# Nanobody variants against an AsnC/Lrp ligand binding domain

The target is the transcription regulator AsnC/Lrp ligand binding domain-containing protein from Candidatus Bathyarchaeota.

Target sequence: MVLPFYILINAEKGQGDYVAQEAEKIKGVKMAHHVTGSVDVILYAEADDFSDIRRVRGAVFDIQKVVRTETALHV

Starting nanobody, numbered sequentially rather than by an antibody scheme: QVQLVESGGGLVQAGGSLRLSCAASGFTVSTNNMYWYRQAPGKEREWVAAIWSRTGTIEYADSVKGRFTISRDNAKNTVYLQMNSLKPEDTAVYYCYVEYGREYWGQGTQVTVSA

Predicted structure:
Amino acid sequence: MVLPFYILINAEKGQGDYVAQEAEKIKGVKMAHHVTGSVDVILYAEADDFSDIRRVRGAVFDIQKVVRTETALHV
Amino acid sequence: QVQLVESGGGLVQAGGSLRLSCAASGFTVSTNNMYWYRQAPGKEREWVAAIWSRTGTIEYADSVKGRFTISRDNAKNTVYLQMNSLKPEDTAVYYCYVEYGREYWGQGTQVTVSA
Repeated sequence: MVLPFYILINAEKGQGDYVAQEAEKIKGVKMAHHVTGSVDVILYAEADDFSDIRRVRGAVFDIQKVVRTETALHV
Repeated sequence: QVQLVESGGGLVQAGGSLRLSCAASGFTVSTNNMYWYRQAPGKEREWVAAIWSRTGTIEYADSVKGRFTISRDNAKNTVYLQMNSLKPEDTAVYYCYVEYGREYWGQGTQVTVSA
């Protein structure tokens, strides 16, 4: 089963590009973009199940310069 | 060259315990995110546990939380999976995994839990 989802990321000032590049390395992340607005990086990912969503989220949070994350499920 | 070698699998009765080992070479386990996956017959490979290198945080899939413990021994460059209270549903080939420039998988070790 493929579960599509997004993670919205706030990074330390000036670190959006770095965080996006690191996020793209995580298994299951299909794209990550440094964006303008209230968040710094938006990524799109696909997980095998709901536990796998937590794996991706944990890996994102382990990236240096990540301040907070919010996971948004595709509905 | 990067290599992951799993060991410790076997046949065990439900309620039993096993400890899996993943001996790593070609990179340092303490500075890389390390993962366990498993694949049951006819199913897709699924994530089981992770230990994050930077934060030291440990995460488990819901199906194993409270029963399995991931750990590492940096001196031996080895990752472990202590599996307690095993269920027939835990029957699978267990794989060690690292992302070190690209994906690296071990050969897997078979765990069979009989009722």

All structures and binding outcomes here are computed, not measured.

1. The binder's Tyr35, in CDR1, rests against the target's Arg55. What does Tyr35Lys do? Result: The variant is far less likely to bind, by the model, and no reliable complex emerges. The likely reason is that the arginine loses its tyrosine partner and faces another positive charge instead.

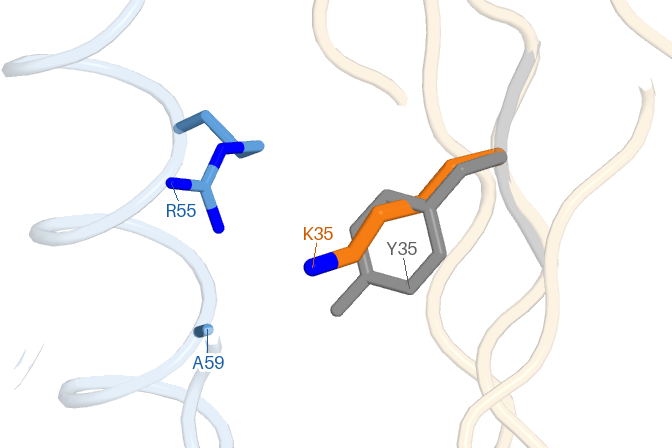
Tyr35Lys overlaid on the earlier pose near target Arg55 and Ala59, with the old side chain gray, the new one orange and target residues blue. Throughout, dashed lines are the polar contacts of just the one model drawn; only those that persist from model to model count as bonds in the text.

2. In CDR3, the binder's Tyr97 lies against the target's Lys27. Can arginine take its place, as Tyr97Arg? Result: The swap is expected to hurt, and the binder's placement becomes uncertain. A tyrosine ring offers a flat surface for a lysine's long side chain, and losing that surface probably matters.

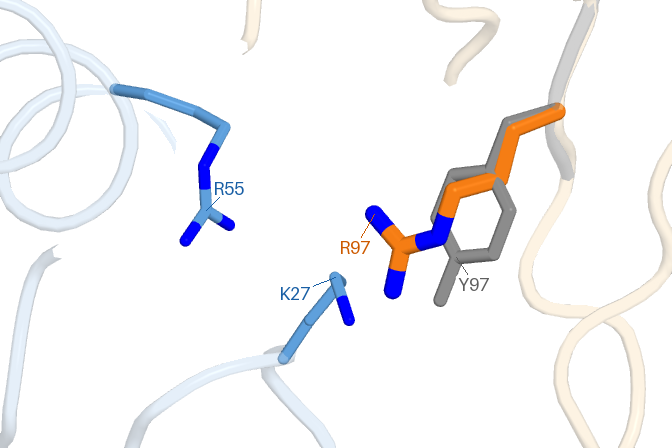
Tyr97Arg overlaid on the earlier pose, with target Lys27 and Arg55.

3. The binder's Trp52, in CDR2, covers the target's Arg55, Gly58, Ala59 and Asp62. How does Trp52Glu fare? Result: It is predicted to diminish binding sharply, with no dependable pose. Glutamate could in principle pair with Arg55, but it is probably a poor cover for the nonpolar helix surface at Gly58 and Ala59, and Asp62 may repel it.

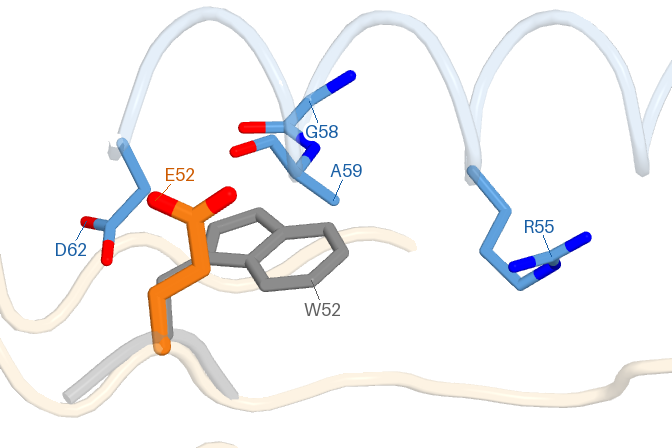
Trp52Glu overlaid on the earlier pose, with target Arg55, Gly58, Ala59 and Asp62.

4. What if the same tryptophan, on the same stretch of helix, gives way to a small uncharged residue, as Trp52Ala? Result: This too is expected to hurt badly, and the model finds no convincing arrangement. Alanine brings no charge, so lost bulk is the likelier cause. Glycine and alanine on a helix leave a shallow hollow that a large side chain can fill.

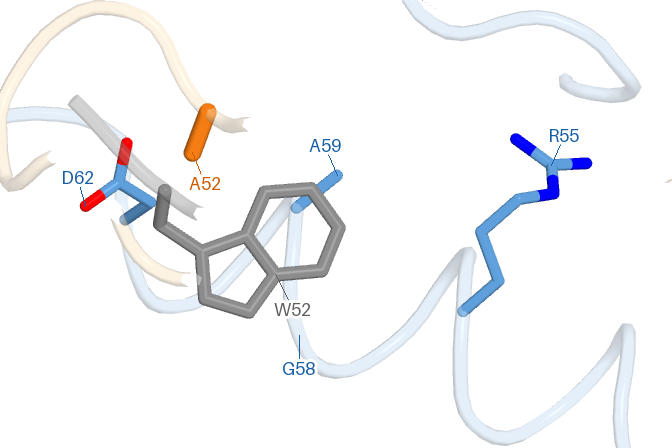
Trp52Ala with target Arg55, Gly58, Ala59 and Asp62.

5. The binder's Thr57, also in CDR2, has no consistent contact with the target. Does Thr57Asn matter? Result: The variant is more likely to bind, by the model, and becomes the parent sequence. Asn57 makes no consistent contact either. Elsewhere, the binder's Asp62 gains a hydrogen bond to the target's Ser51, and the binder's Glu99 gains one to the backbone of the target's Lys27. The effect may be indirect, through loop shape, but the contacts at position 57 do not explain it.

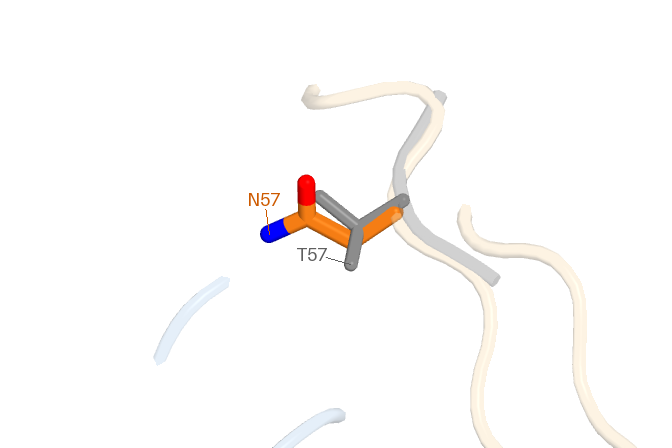
Thr57Asn, with no target residue near enough to be drawn.

6. The binder's Glu99, in CDR3, now touches the target's Ile26 as well as bonding to the Lys27 backbone. What happens when Glu99Asp shortens it by one carbon? Result: Binding is predicted to diminish. Asp99 lies against the target's Lys25 instead, and the binder's Tyr37 loses its hydrogen bond to the target's Arg55. The shorter acid probably cannot reach glutamate's partners.

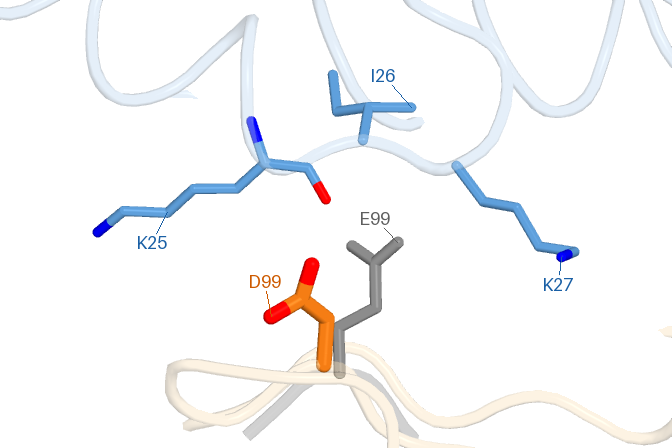
Glu99Asp with target Lys25, Ile26 and Lys27.

7. The binder's Glu59, in CDR2, forms a salt bridge with the target's Arg54. What follows from reversing its charge with Glu59Arg? Result: The model makes this variant much less likely to bind and cannot place it with confidence. An attraction has presumably become a repulsion between two arginines.

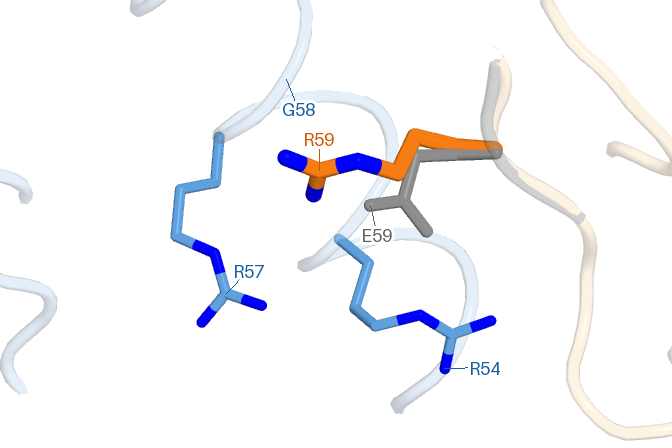
Glu59Arg overlaid on the earlier pose, with target Arg54, Arg57 and Gly58.

8. The binder has its own Arg54, in CDR2. It hydrogen-bonds to the backbone of the target's Phe61, Asp62 and Ile63, bonds to Asp62 through its own backbone, and lies against Asp62 and Gln64. Is Arg54Lys an equivalent? Result: The swap is expected to hurt greatly. Lysine keeps most of these contacts and adds packing on Ile63, but loses the bond to the Asp62 backbone. The binder's Thr55 also stops packing on Asp62, and its Glu103 loses a salt bridge to the target's Lys27. Arginine's broad, branched tip may suit the backbone oxygens at this helix end better than a single amino group.

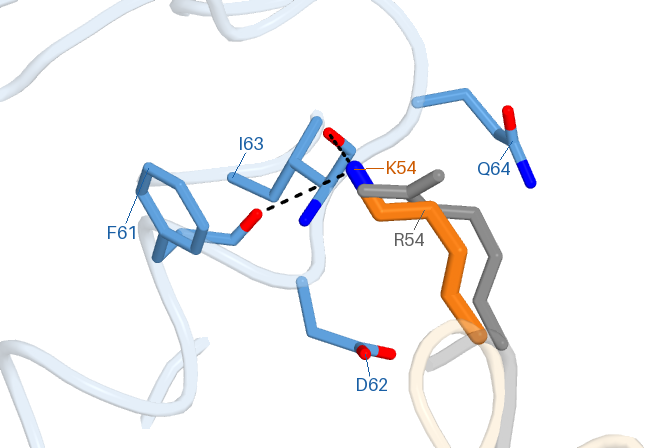
Arg54Lys with target Phe61, Asp62, Ile63 and Gln64.

9. That arginine both bonds to and packs against the target from Phe61 to Gln64. Would a ring serve there, as Arg54Phe? Result: A steep drop in binding is predicted, and no trustworthy pose remains. Phenylalanine has neither charge nor side-chain hydrogen-bond donors, which suggests that packing alone is not enough here.

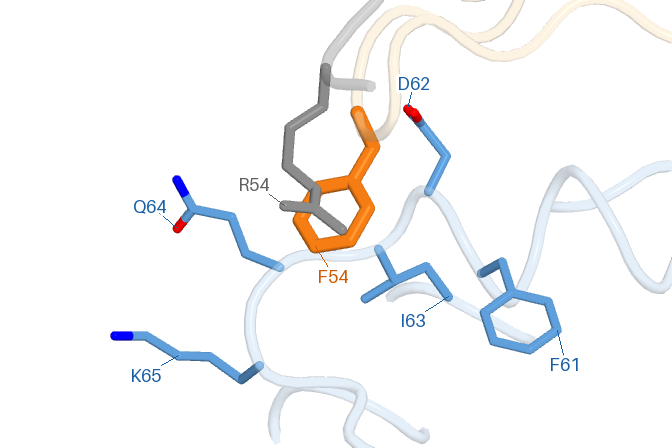
Arg54Phe overlaid on the earlier pose, with target residues Phe61 through Lys65.

10. Back at the binder's Tyr97, which lies against the target's Lys27, what does the smaller ring of Tyr97His do? Result: It is expected to hurt severely. His97 makes no lasting contact with the target, and both the hydrogen bond from binder Tyr37 to target Arg55 and the salt bridge from binder Glu103 to Lys27 disappear. With arginine and histidine both unfavorable, the site seems to need tyrosine's broad, uncharged ring.

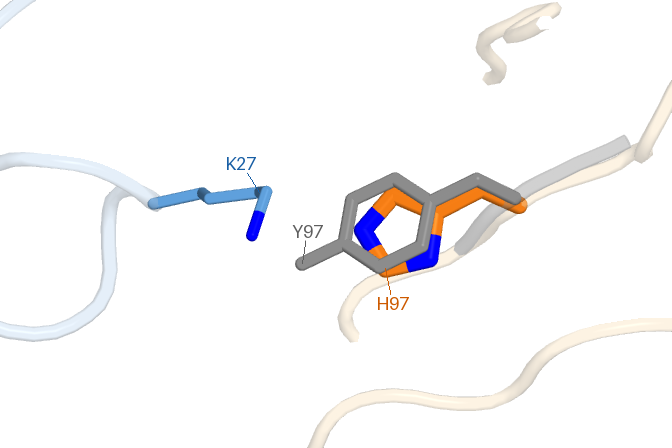
Tyr97His with target Lys27.

11. The binder's Ser53, in CDR2, only grazes the target's Asp62. What does the extra methyl group of Ser53Thr bring? Result: Predicted binding is essentially unchanged, and the parent sequence keeps serine. Threonine grazes Asp62 in the same way. The binder's Glu99 picks up contact with the target's Lys25, while the binder's Asp62 loses a hydrogen bond to the target's Ser51. Position 53 probably contributes little directly.

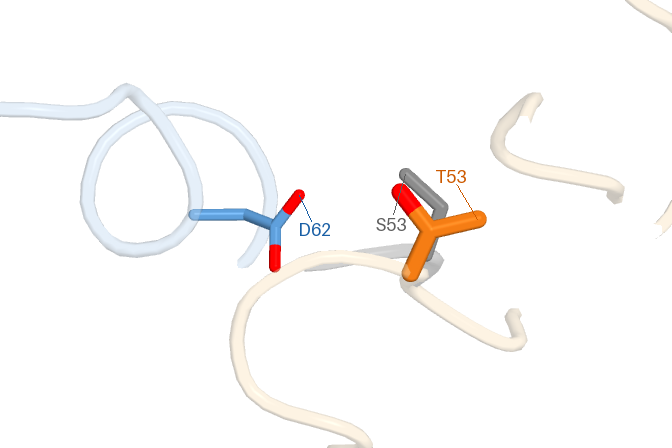
Ser53Thr with target Asp62.

12. Tyr35Phe removes only the hydroxyl from the binder's ring that rests on the target's Arg55. How much does that change? Result: The variant is far less likely to bind, by the model, and has no well-defined pose. The hydroxyl appears to matter, although Tyr35 shows no hydrogen bond to the target, so the contacts leave the size of the loss unexplained.

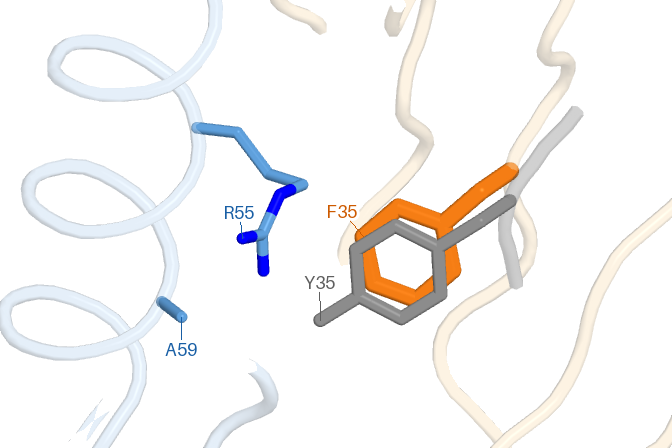
Tyr35Phe with target Arg55 and Ala59.

13. The binder's Trp52 still spans the target's Arg55, Gly58, Ala59 and Asp62. What about a smaller aromatic residue, Trp52Phe? Result: The swap is predicted to boost binding and joins Asn57 in the parent sequence. Phe52 gives up Arg55 but keeps the rest. The binder's Trp47 gains contact with the target's Asp52, and the binder's Glu44 is no longer close to the like-charged target Asp48. A single ring may fill the hollow well enough while letting the neighboring framework settle more closely.

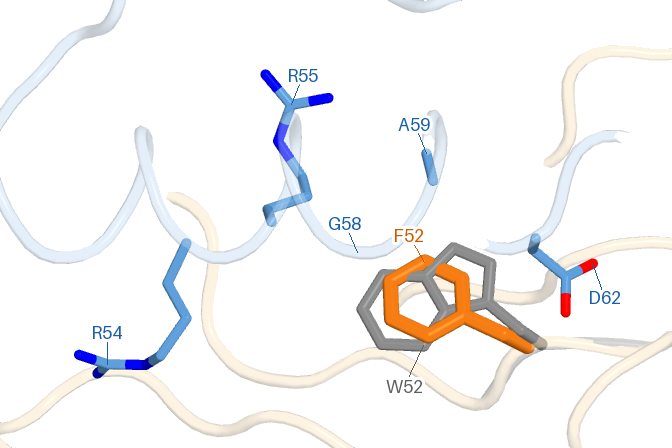
Trp52Phe with target Arg54, Arg55, Gly58, Ala59 and Asp62.

14. The binder's new Phe52 sits on the target's Gly58, Ala59 and Asp62. Can the position shrink further, with Phe52Ser? Result: Binding is predicted to diminish greatly, and the model settles on no firm pose. Serine might offer Asp62 a hydrogen bond, but like alanine it probably leaves the hollow empty. Of the residues tried here, only the aromatic ones support a stable predicted complex.

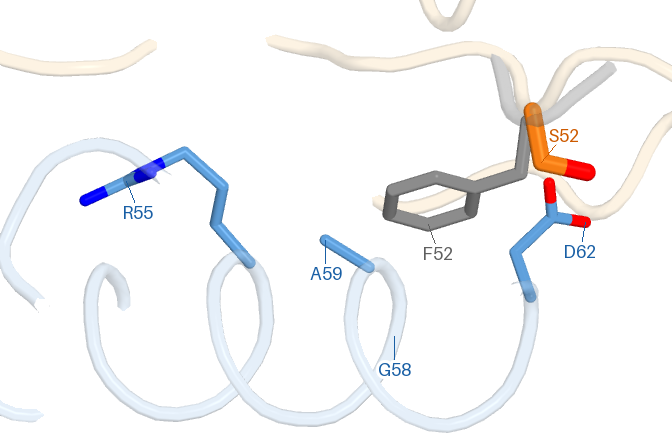
Phe52Ser overlaid on the earlier pose, with target Arg55, Gly58, Ala59 and Asp62.

15. With Phe52 in place, the binder's Arg54 bonds to the backbone of the target's Asp62, makes a further bond to it through its own backbone, and lies against Asp62 and Gln64. How does Arg54Lys fare in this setting? Result: The swap is again expected to hurt, though less than before. Lysine keeps the packing and the bond from its own backbone, but loses the one to the Asp62 backbone. That bond is lost in both lysine variants, which points to it as part of arginine's advantage.

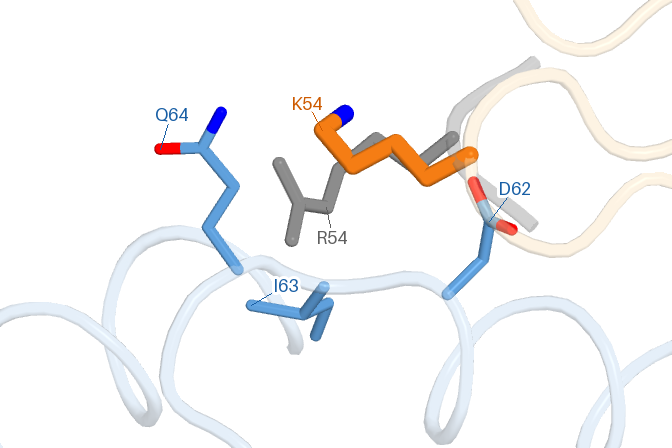
Arg54Lys with target Asp62, Ile63 and Gln64.

16. The binder's Glu99 now touches the target's Ile26 and Lys27 and hydrogen-bonds to the Lys27 backbone. What comes of trading the acid for a ring, as Glu99Tyr? Result: The variant is more likely to bind, by the model, and is the new parent sequence. Tyr99 leaves the old contacts and lies against the target's Lys25. Asp99 also touched Lys25 and fared poorly, so the benefit probably comes from laying a broad ring along the lysine.

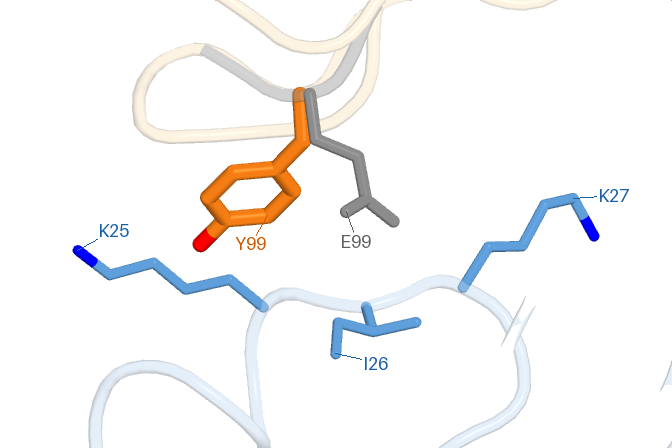
Glu99Tyr with target Lys25, Ile26 and Lys27.

17. The binder's Tyr99 rests on the target's Lys25. What does removing its hydroxyl, with Tyr99Phe, do? Result: The swap is expected neither to help nor to hurt appreciably, so tyrosine stays. Phe99 rests on Lys25 too. Unlike at position 35, the ring alone seems sufficient.

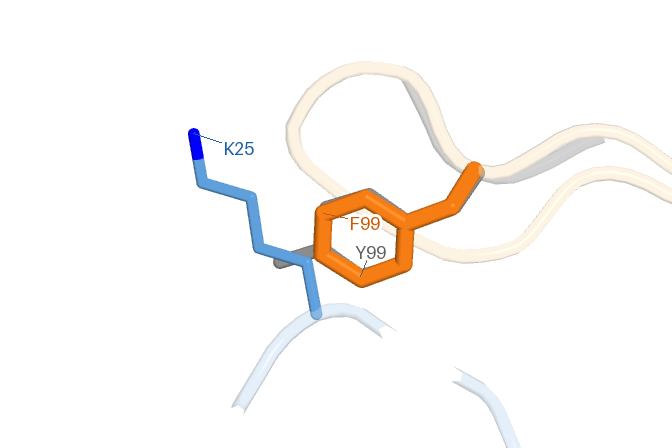
Tyr99Phe with target Lys25.

18. The binder's Thr55, in CDR2, packs against the target's Asp62 and hydrogen-bonds to it through both backbone and side chain. What does Thr55Pro do to this loop? Result: It is predicted to diminish binding substantially. Pro55 has no regular contact with the target, and the binder's Arg54 comes away from the target's Gln64. The binder's Ser53 backbone and Asn57 form new hydrogen bonds to Asp62, which apparently do not compensate. Proline has neither a backbone NH nor a hydroxyl to offer the acid, and it may also reshape the loop.

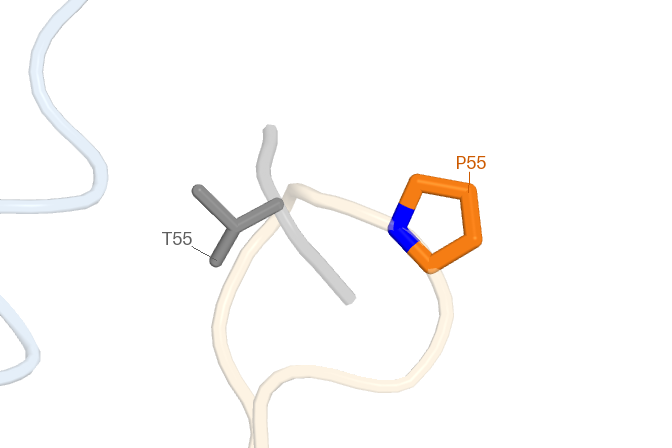
Thr55Pro with the earlier binder overlaid on the new pose and no target residue near enough to be drawn.

19. The binder's Tyr35 still rests on the target's Arg55. Can an aliphatic side chain do that job, as Tyr35Leu? Result: This variant is much less likely to bind, by the model, and its position on the target is unresolved. Lysine, phenylalanine and leucine all cause large predicted losses here, suggesting that the ring and hydroxyl are needed together.

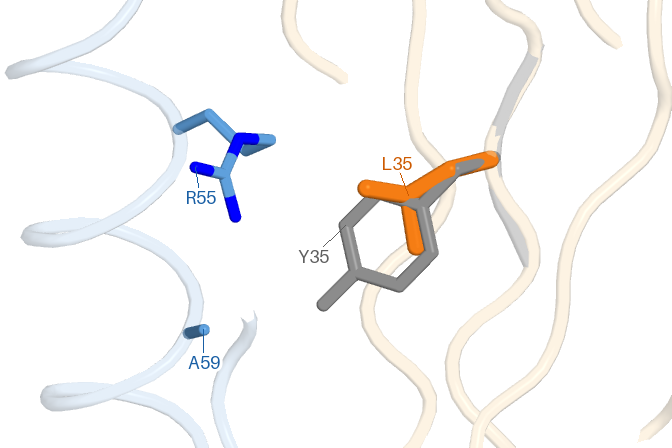
Tyr35Leu overlaid on the earlier pose, with target Arg55 and Ala59.

The best design carries Trp52Phe, Thr57Asn and Glu99Tyr. By the model, it is far more likely to bind than the starting nanobody, and its interface is predicted with confidence.

Final sequence: QVQLVESGGGLVQAGGSLRLSCAASGFTVSTNNMYWYRQAPGKEREWVAAIFSRTGNIEYADSVKGRFTISRDNAKNTVYLQMNSLKPEDTAVYYCYVYYGREYWGQGTQVTVSA

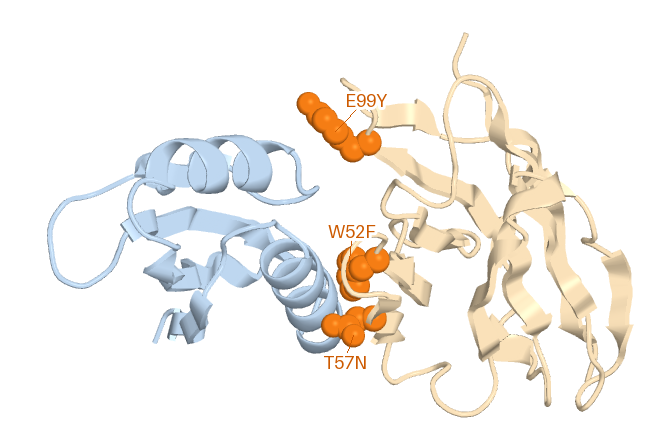
The whole final complex, with the target pale blue, the binder pale orange and side chains that differ from the start as orange spheres.

What does this target want from a binder? Along its helix from Ser51 to Asp62, the predictions favor aromatic cover: tyrosine at binder position 35 against Arg55, and a ring at 52 over Gly58 and Ala59, with phenylalanine ahead of tryptophan. At the end of that helix, they favor arginine at binder position 54 for the exposed backbone and threonine at 55 for the target's Asp62. The target's Arg54 is best met by an acid such as the binder's Glu59. For the target's lysines, they favor tyrosine at 97 against Lys27, and tyrosine or phenylalanine at 99 against Lys25. Asparagine is preferred to threonine at 57 for unclear reasons, while 53 accepts serine or threonine.

The binder's framework residues Tyr37, Trp47, Tyr60, Asp62 and Trp105 also contact the target, but no variant tests them. Nor does any test the binder's Glu44 and Glu46, which end up near the like-charged target Asp48 and Asp49.

The predictions argue against small or acidic residues at 52, a positive charge at 59, proline at 55, and replacing the binder's Tyr35, Arg54 or Tyr97, even with a close chemical relative.